The target is a lipoprotein from Burkholderiaceae.

Target sequence: MSRMTHILIFGISIFLATSKAFAIDTSAYDQCMLQVLRTSRSEAATHLMQRSCYALYQNGPLLLPREQAYHSCILQSLPWVKEPSAIVQIVSICSRQRQM

Starting minibinder sequence: MKKKSQKQRQEEFIQEFADEFMDFLEEDELEEFIEMIVEQSKDSDSDDEIQQMAQEFAELKSSGSSSSSQLKQAFQKVFQAYFKYLDK

This is the structural model for those sequences.
Amino acid sequence: MSRMTHILIFGISIFLATSKAFAIDTSAYDQCMLQVLRTSRSEAATHLMQRSCYALYQNGPLLLPREQAYHSCILQSLPWVKEPSAIVQIVSICSRQRQM
Amino acid sequence: MKKKSQKQRQEEFIQEFADEFMDFLEEDELEEFIEMIVEQSKDSDSDDEIQQMAQEFAELKSSGSSSSSQLKQAFQKVFQAYFKYLDK
């Protein structure tokens, strides 16, 4: 009777070790999204910054260097920005400066 | 299959951005934005192009018969002219 309990305890330990790997990738994305929600001042800025969080922290290895530079520029520059013309000017700068 | 040029990629980027940006503005915000870029570009080389594209958008918007697709296409032209101004 006692030998069967050792097999169950050993099997449970293996499952616990494998579950820790699932949390690593979402932490940077979640922190990015929280920062967006705390700092955005318009729906357009929120959308652009959220897209940039996804691109950098969910899809980053698939991005070209110029795409990574664009999204980094967006996340650095759109916090606290409300005015529609300022948003468009920032997007224009980010799209151009990183590709030059 | 063919590699896109930098110019073609920028044009496609601006079109996509214009479509999304228009969706996030209320009607009065959209009108204010267009009035402001016309004023900002006054006395520049882009003055006539921006005014023409803004006028085309305003005429479509006021006609009452415009589709969402027609308005978005006109707004894309405003954005293309404005980005050209900003690149100078």

The structures and binding effects described here may be plausible, but all are computed and none is measured.

The first mutant combines F21R and L25E. Phe21, in the binder's first helix, rests against the target's Ala44, Pro84, Ile87 and Val88, while Leu25, in the following loop, also touches Pro84. This variant is predicted to perform far worse than the incumbent, here the starting design. No reliable bound structure emerges, probably because charged groups are costly to bury against a nonpolar patch.

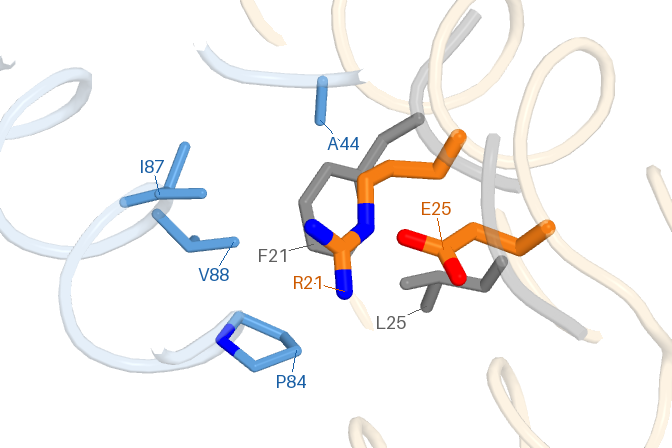
F21R and L25E laid onto the incumbent's pose near target Ala44, Pro84, Ile87 and Val88, with old side chains gray, new ones orange and target residues blue. The close-ups each come from a single predicted structure, whose polar contacts are dashed; the description keeps to bonds found in a majority of the models.

The next mutant pairs Q10E with F33M. The binder's Gln10 hydrogen-bonds to target Ser95, and Phe33, in the second helix, covers target Pro84, Ser85 and Val88. After these mutations, a large loss in affinity is expected. The binder's placement becomes uncertain. Glutamate cannot donate a hydrogen bond as glutamine can, and methionine lacks a broad aromatic face, so either could be responsible.

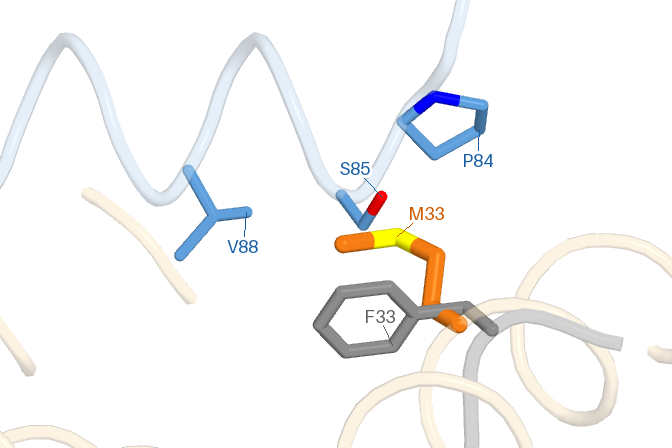
F33M overlaid on the incumbent's pose beside target Pro84, Ser85 and Val88.

F33M is then combined with L86M, which replaces a leucine in the binder's fourth helix lying against target Gln89 and Ser92. This mutant is dropped, as it is predicted to bind far worse. It yields no dependable complex. Both sites stay hydrophobic, which suggests that shape matters at one or both.

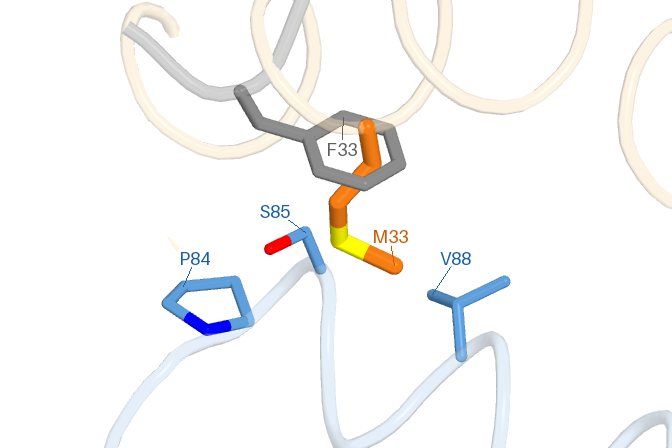
F33M with target Pro84, Ser85 and Val88.

F13P and F33L alter the same site and the binder's first helix, where Phe13 meets target Tyr70, Val91 and Ser95. Given these mutations, binding is expected to be greatly diminished. No clear docking is found. Proline removes the ring and tends to disrupt a helix, although the smaller side chain at position 33 may also contribute.

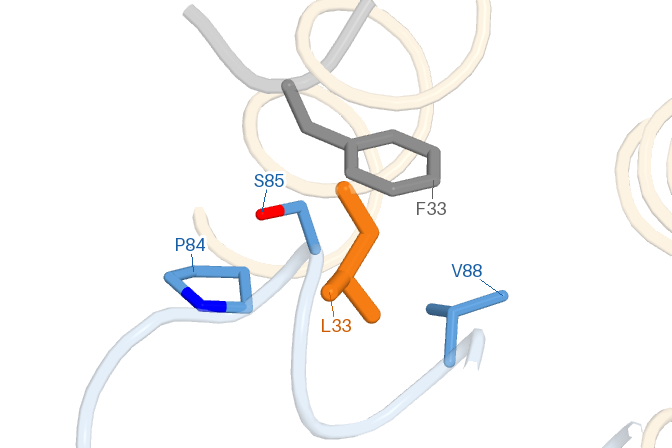
F33L with target Pro84, Ser85 and Val88.

F13L and E20D both change the binder's first helix, where Glu20 forms a salt bridge with target Arg51. The computed outcome is a large loss of binding. The new contacts cannot be assigned. Leucine may cover less of the surface around target Tyr70 and Val91, and aspartate, though still acidic, may be too short to reach the arginine.

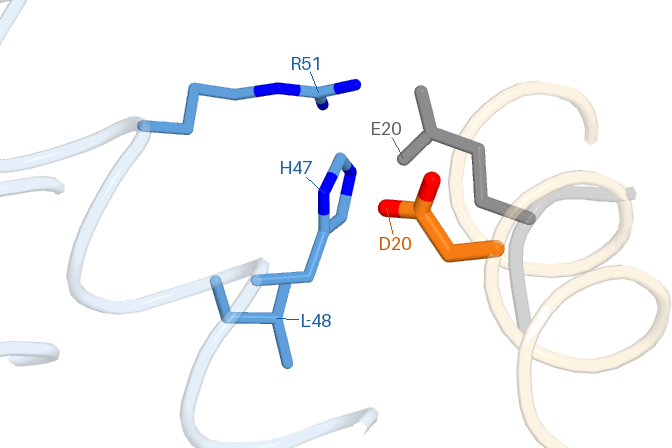
E20D superimposed on the incumbent's pose near target His47, Leu48 and Arg51.

E20L changes only the binder's partner for target Arg51. The predicted binding call is a large loss. The complex is again unresolved, but here a single mutation is responsible. Leucine cannot form a salt bridge, so this result and the preceding one are consistent with a need for an acid of glutamate's length.

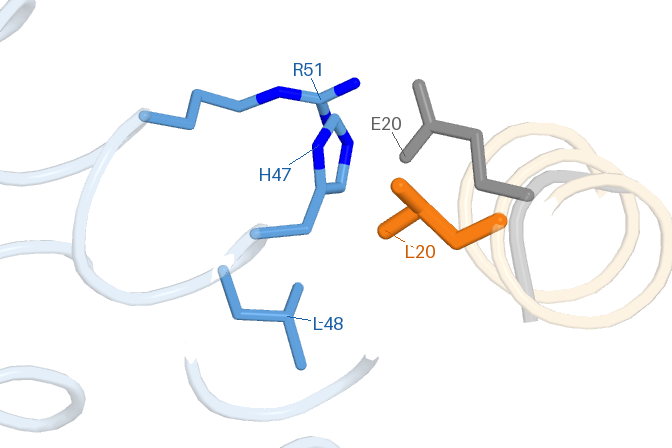
E20L placed on the incumbent's pose near target His47, Leu48 and Arg51.

F13Y adds a hydroxyl to the binder ring facing target Tyr70, Val91 and Ser95, while L86K puts a charge where leucine meets target Gln89 and Ser92. The variant is modelled to perform far worse than the incumbent. It has no trustworthy binding geometry. Either new polar group might be hard to accommodate in a packed site.

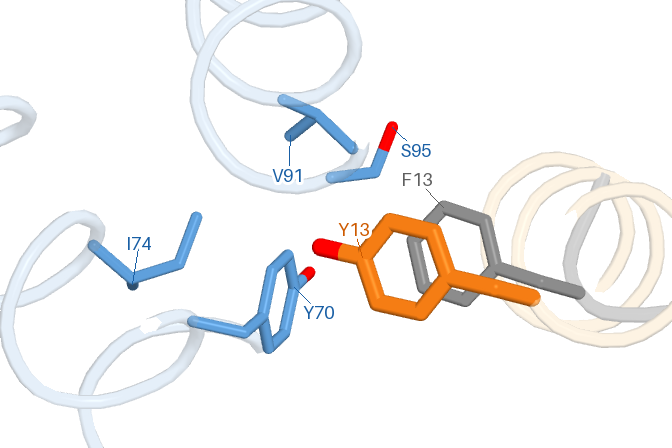
F13Y overlaid on the incumbent's pose among target Tyr70, Ile74, Val91 and Ser95.

L25M exchanges the binder's loop leucine, which touches target Pro84, for an unbranched residue of similar size. After this mutation, predicted affinity falls far below the incumbent's. The binder finds no settled position. Since glutamate also appeared here in a losing mutant, leucine's branched, nonpolar shape may matter, though the modest contact hardly explains so large an effect.

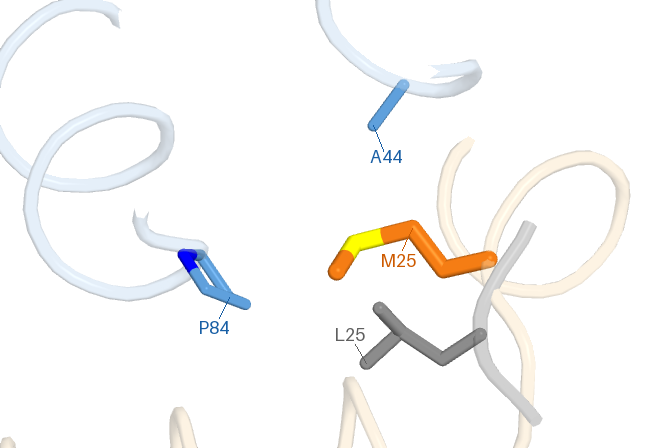
L25M beside target Ala44 and Pro84.

R9Q accompanies F13Y in the next mutant. Arg9, in the binder's first helix, lies against target Arg66, bringing like charges together. This variant is discarded, with far weaker predicted binding. No convincing complex forms. Glutamine should relieve the repulsion, so suspicion falls on the tyrosine shared with an earlier losing mutant, although F13Y has not been tested alone.

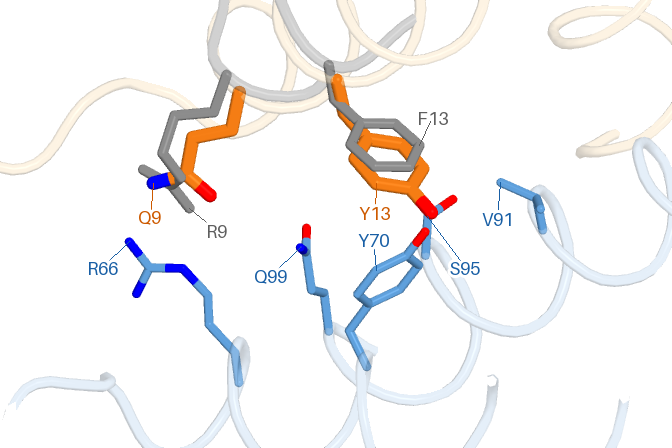
R9Q and F13Y laid onto the incumbent's pose near target Arg66, Tyr70, Val91, Ser95 and Gln99.

Q40S shortens a residue in the binder's second helix that only grazes target Gln89. Given this mutation, much weaker binding is expected. The bound arrangement is uncertain, and so marginal a contact does not account for the result.

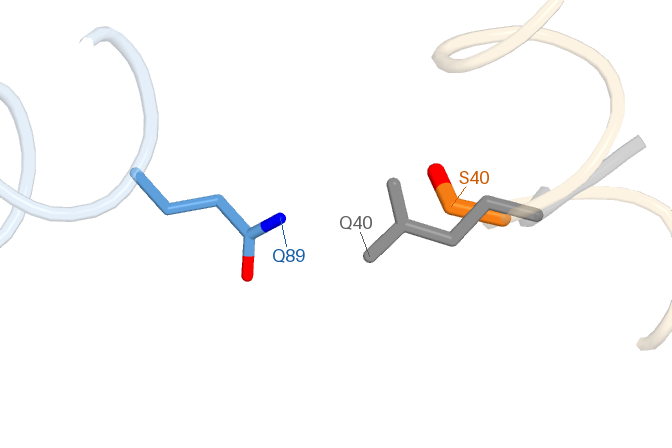
Q40S superimposed on the incumbent's pose beside target Gln89.

L86M now appears alone, replacing the binder leucine next to target Gln89 and Ser92. Its predicted outcome is a large loss of binding. No firm placement is obtained. Leucine's compact branching may fit better than the longer, flexible methionine or lysine. Because L86M suffices for a large loss, its earlier pairing with F33M says little about position 33.

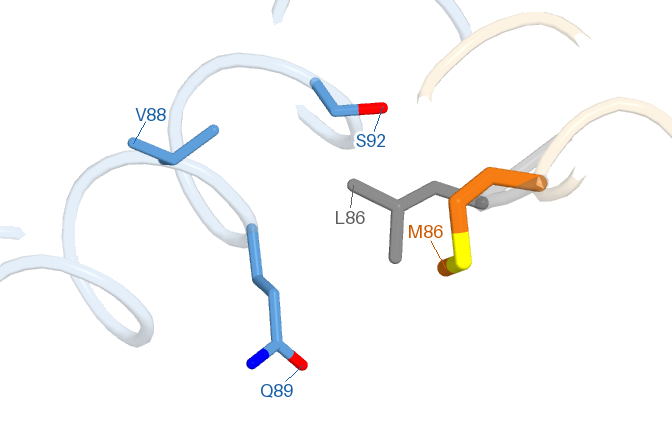
L86M overlaid on the incumbent's pose near target Val88, Gln89 and Ser92.

F79E and F83Q remove rings from the binder's fourth helix, where Phe79 contacts target Val88 and Phe83 contacts target Ser92. The computed binding call is a large loss. The mutant cannot be docked with confidence. Polar side chains probably cover this target helix poorly and may also destabilize the binder's own fold.

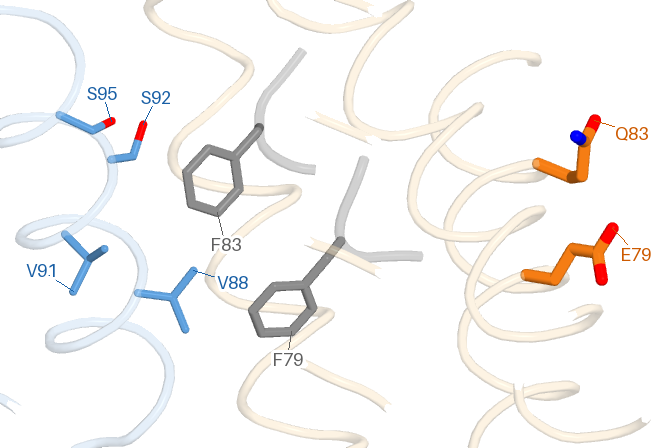
F79E and F83Q placed on the incumbent's pose near target Val88, Val91, Ser92 and Ser95.

F79W enlarges the binder ring that lies on target Val88. This variant is predicted to perform far worse than the incumbent. Its contacts remain undefined. With glutamate also disfavored, albeit in a pair, the site seems to need a nonpolar group of about phenylalanine's size.

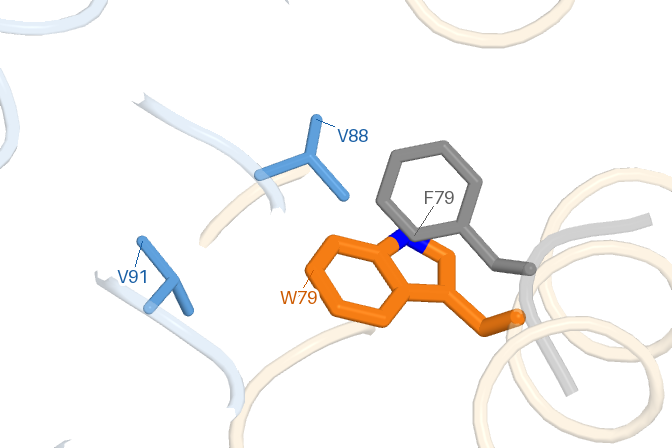
F79W near target Val88 and Val91.

R9E reverses the binder's charge opposite target Arg66, and E27D shortens a second-helix residue with no persistent target contact. After these mutations, the binder is predicted to gain affinity, and it becomes the incumbent with both carried forward. Glu9 forms a salt bridge with target Arg66, Asp27 still makes no lasting contact, and the binder's Gln10 now touches target Gln99. Turning repulsion into attraction is the likeliest explanation, though neither mutation is tested separately.

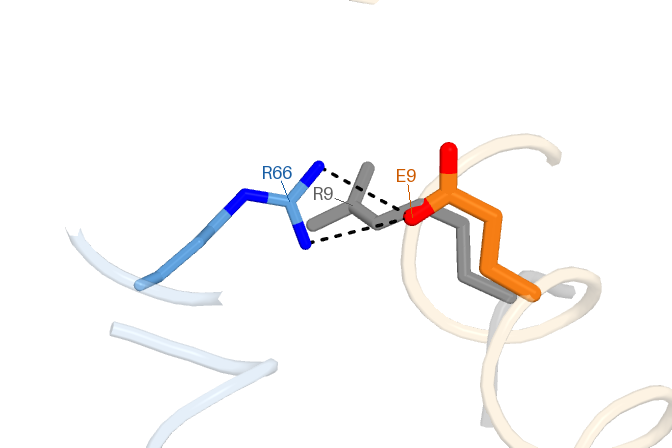
R9E opposite target Arg66.

F13W enlarges the binder's Phe13, which in the new incumbent touches target Tyr70, Val91, Ser95 and Arg98. The variant is dropped, since its predicted binding is far worse. Tryptophan keeps the same neighbors, but the binder's Gln10 loses its hydrogen bond to target Ser95, while its Gln40 gains one to target Gln89. The larger ring may shift the binder slightly, suggesting a site closely fitted to phenylalanine.

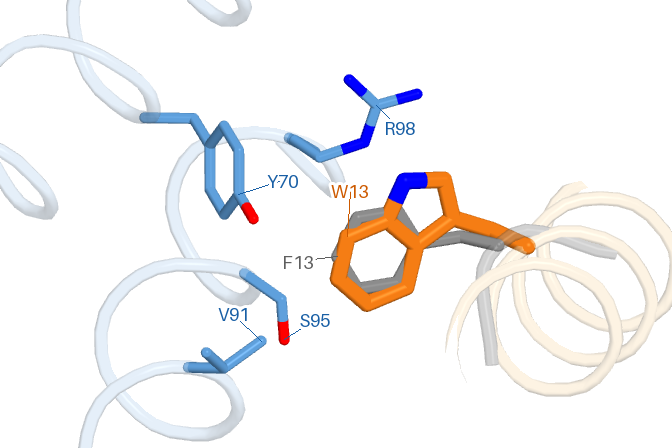
F13W among target Tyr70, Val91, Ser95 and Arg98.

F13E places an acid at that same site, while F83Q replaces the binder ring against target Ser92. Given this pair, binding is expected to be sharply diminished. No credible bound structure results. Any attraction to target Arg98 apparently fails to compensate for the lost aromatic packing, though the cost cannot be divided between the mutations.

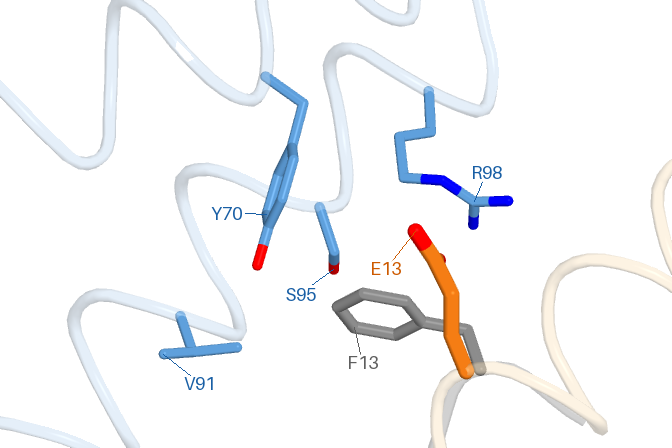
F13E laid onto the incumbent's pose among target Tyr70, Val91, Ser95 and Arg98.

M36K replaces a methionine in the binder's second helix that touches target Ser85. The predicted outcome is a gain in binding, and the mutation is retained. Lys36 lies instead against Glu83, in a target loop, and forms a salt bridge with it. A long, basic side chain probably suits this polar edge because it reaches a charge that methionine cannot pair with.

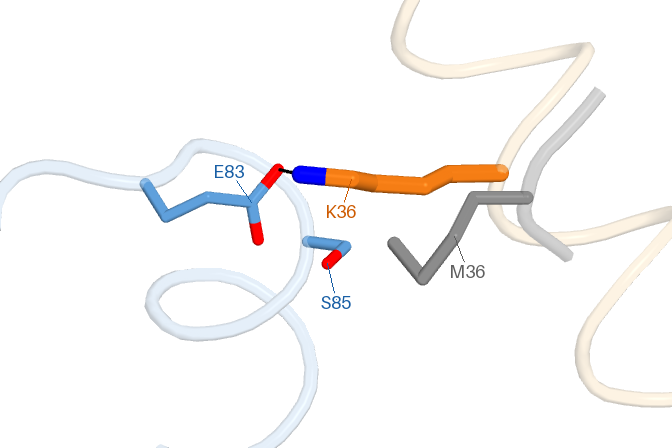
M36K beside target Glu83 and Ser85.

The best design overall carries R9E, E27D and M36K. It is predicted to bind better than the starting design, with a confidently modelled interface.

Final sequence: MKKKSQKQEQEEFIQEFADEFMDFLEDDELEEFIEKIVEQSKDSDSDDEIQQMAQEFAELKSSGSSSSSQLKQAFQKVFQAYFKYLDK

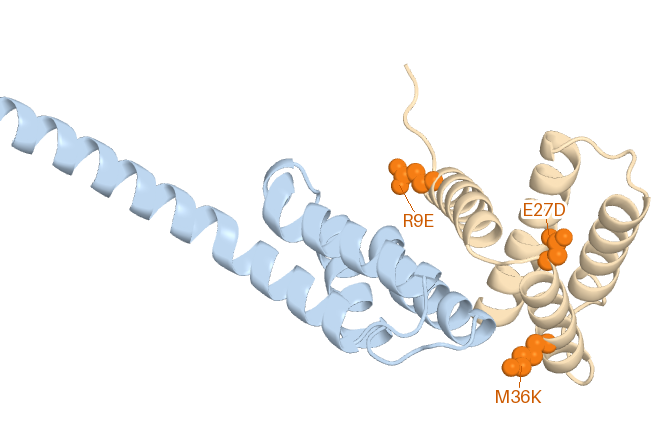
The final complex, with the target pale blue, the binder pale orange and side chains that differ from the start shown as orange spheres.

Against this target, the predictions favor a closely fitted hydrophobic center bordered by complementary charges. The binder's Phe13, Phe17, Phe21, Phe33, Phe79 and Tyr82 cover the target surface around Pro84, Val88 and Val91, flanked by Phe24, Leu25, Phe83 and Leu86. Single mutations support phenylalanine over tryptophan at binder positions 13 and 79, leucine over methionine at 25 and 86, and glutamine over serine at 40. Phe21, Phe33 and Phe83 are changed only in pairs, and Phe17, Phe24 and Tyr82 never, so the case for them is less direct.

At the rim, the predictions favor glutamate at binder positions 9 and 20, facing target Arg66 and Arg51, and lysine at 36, facing target Glu83. The modelled complex also pairs the binder's Asp87 with target Arg96 and hydrogen-bonds its Gln10 to target Ser95. They argue against polar groups or extra bulk in the center, proline in the first helix, and even conservative changes to well-packed side chains. The predicted gains come instead from mutants that give a charged target residue an oppositely charged partner while leaving the center intact.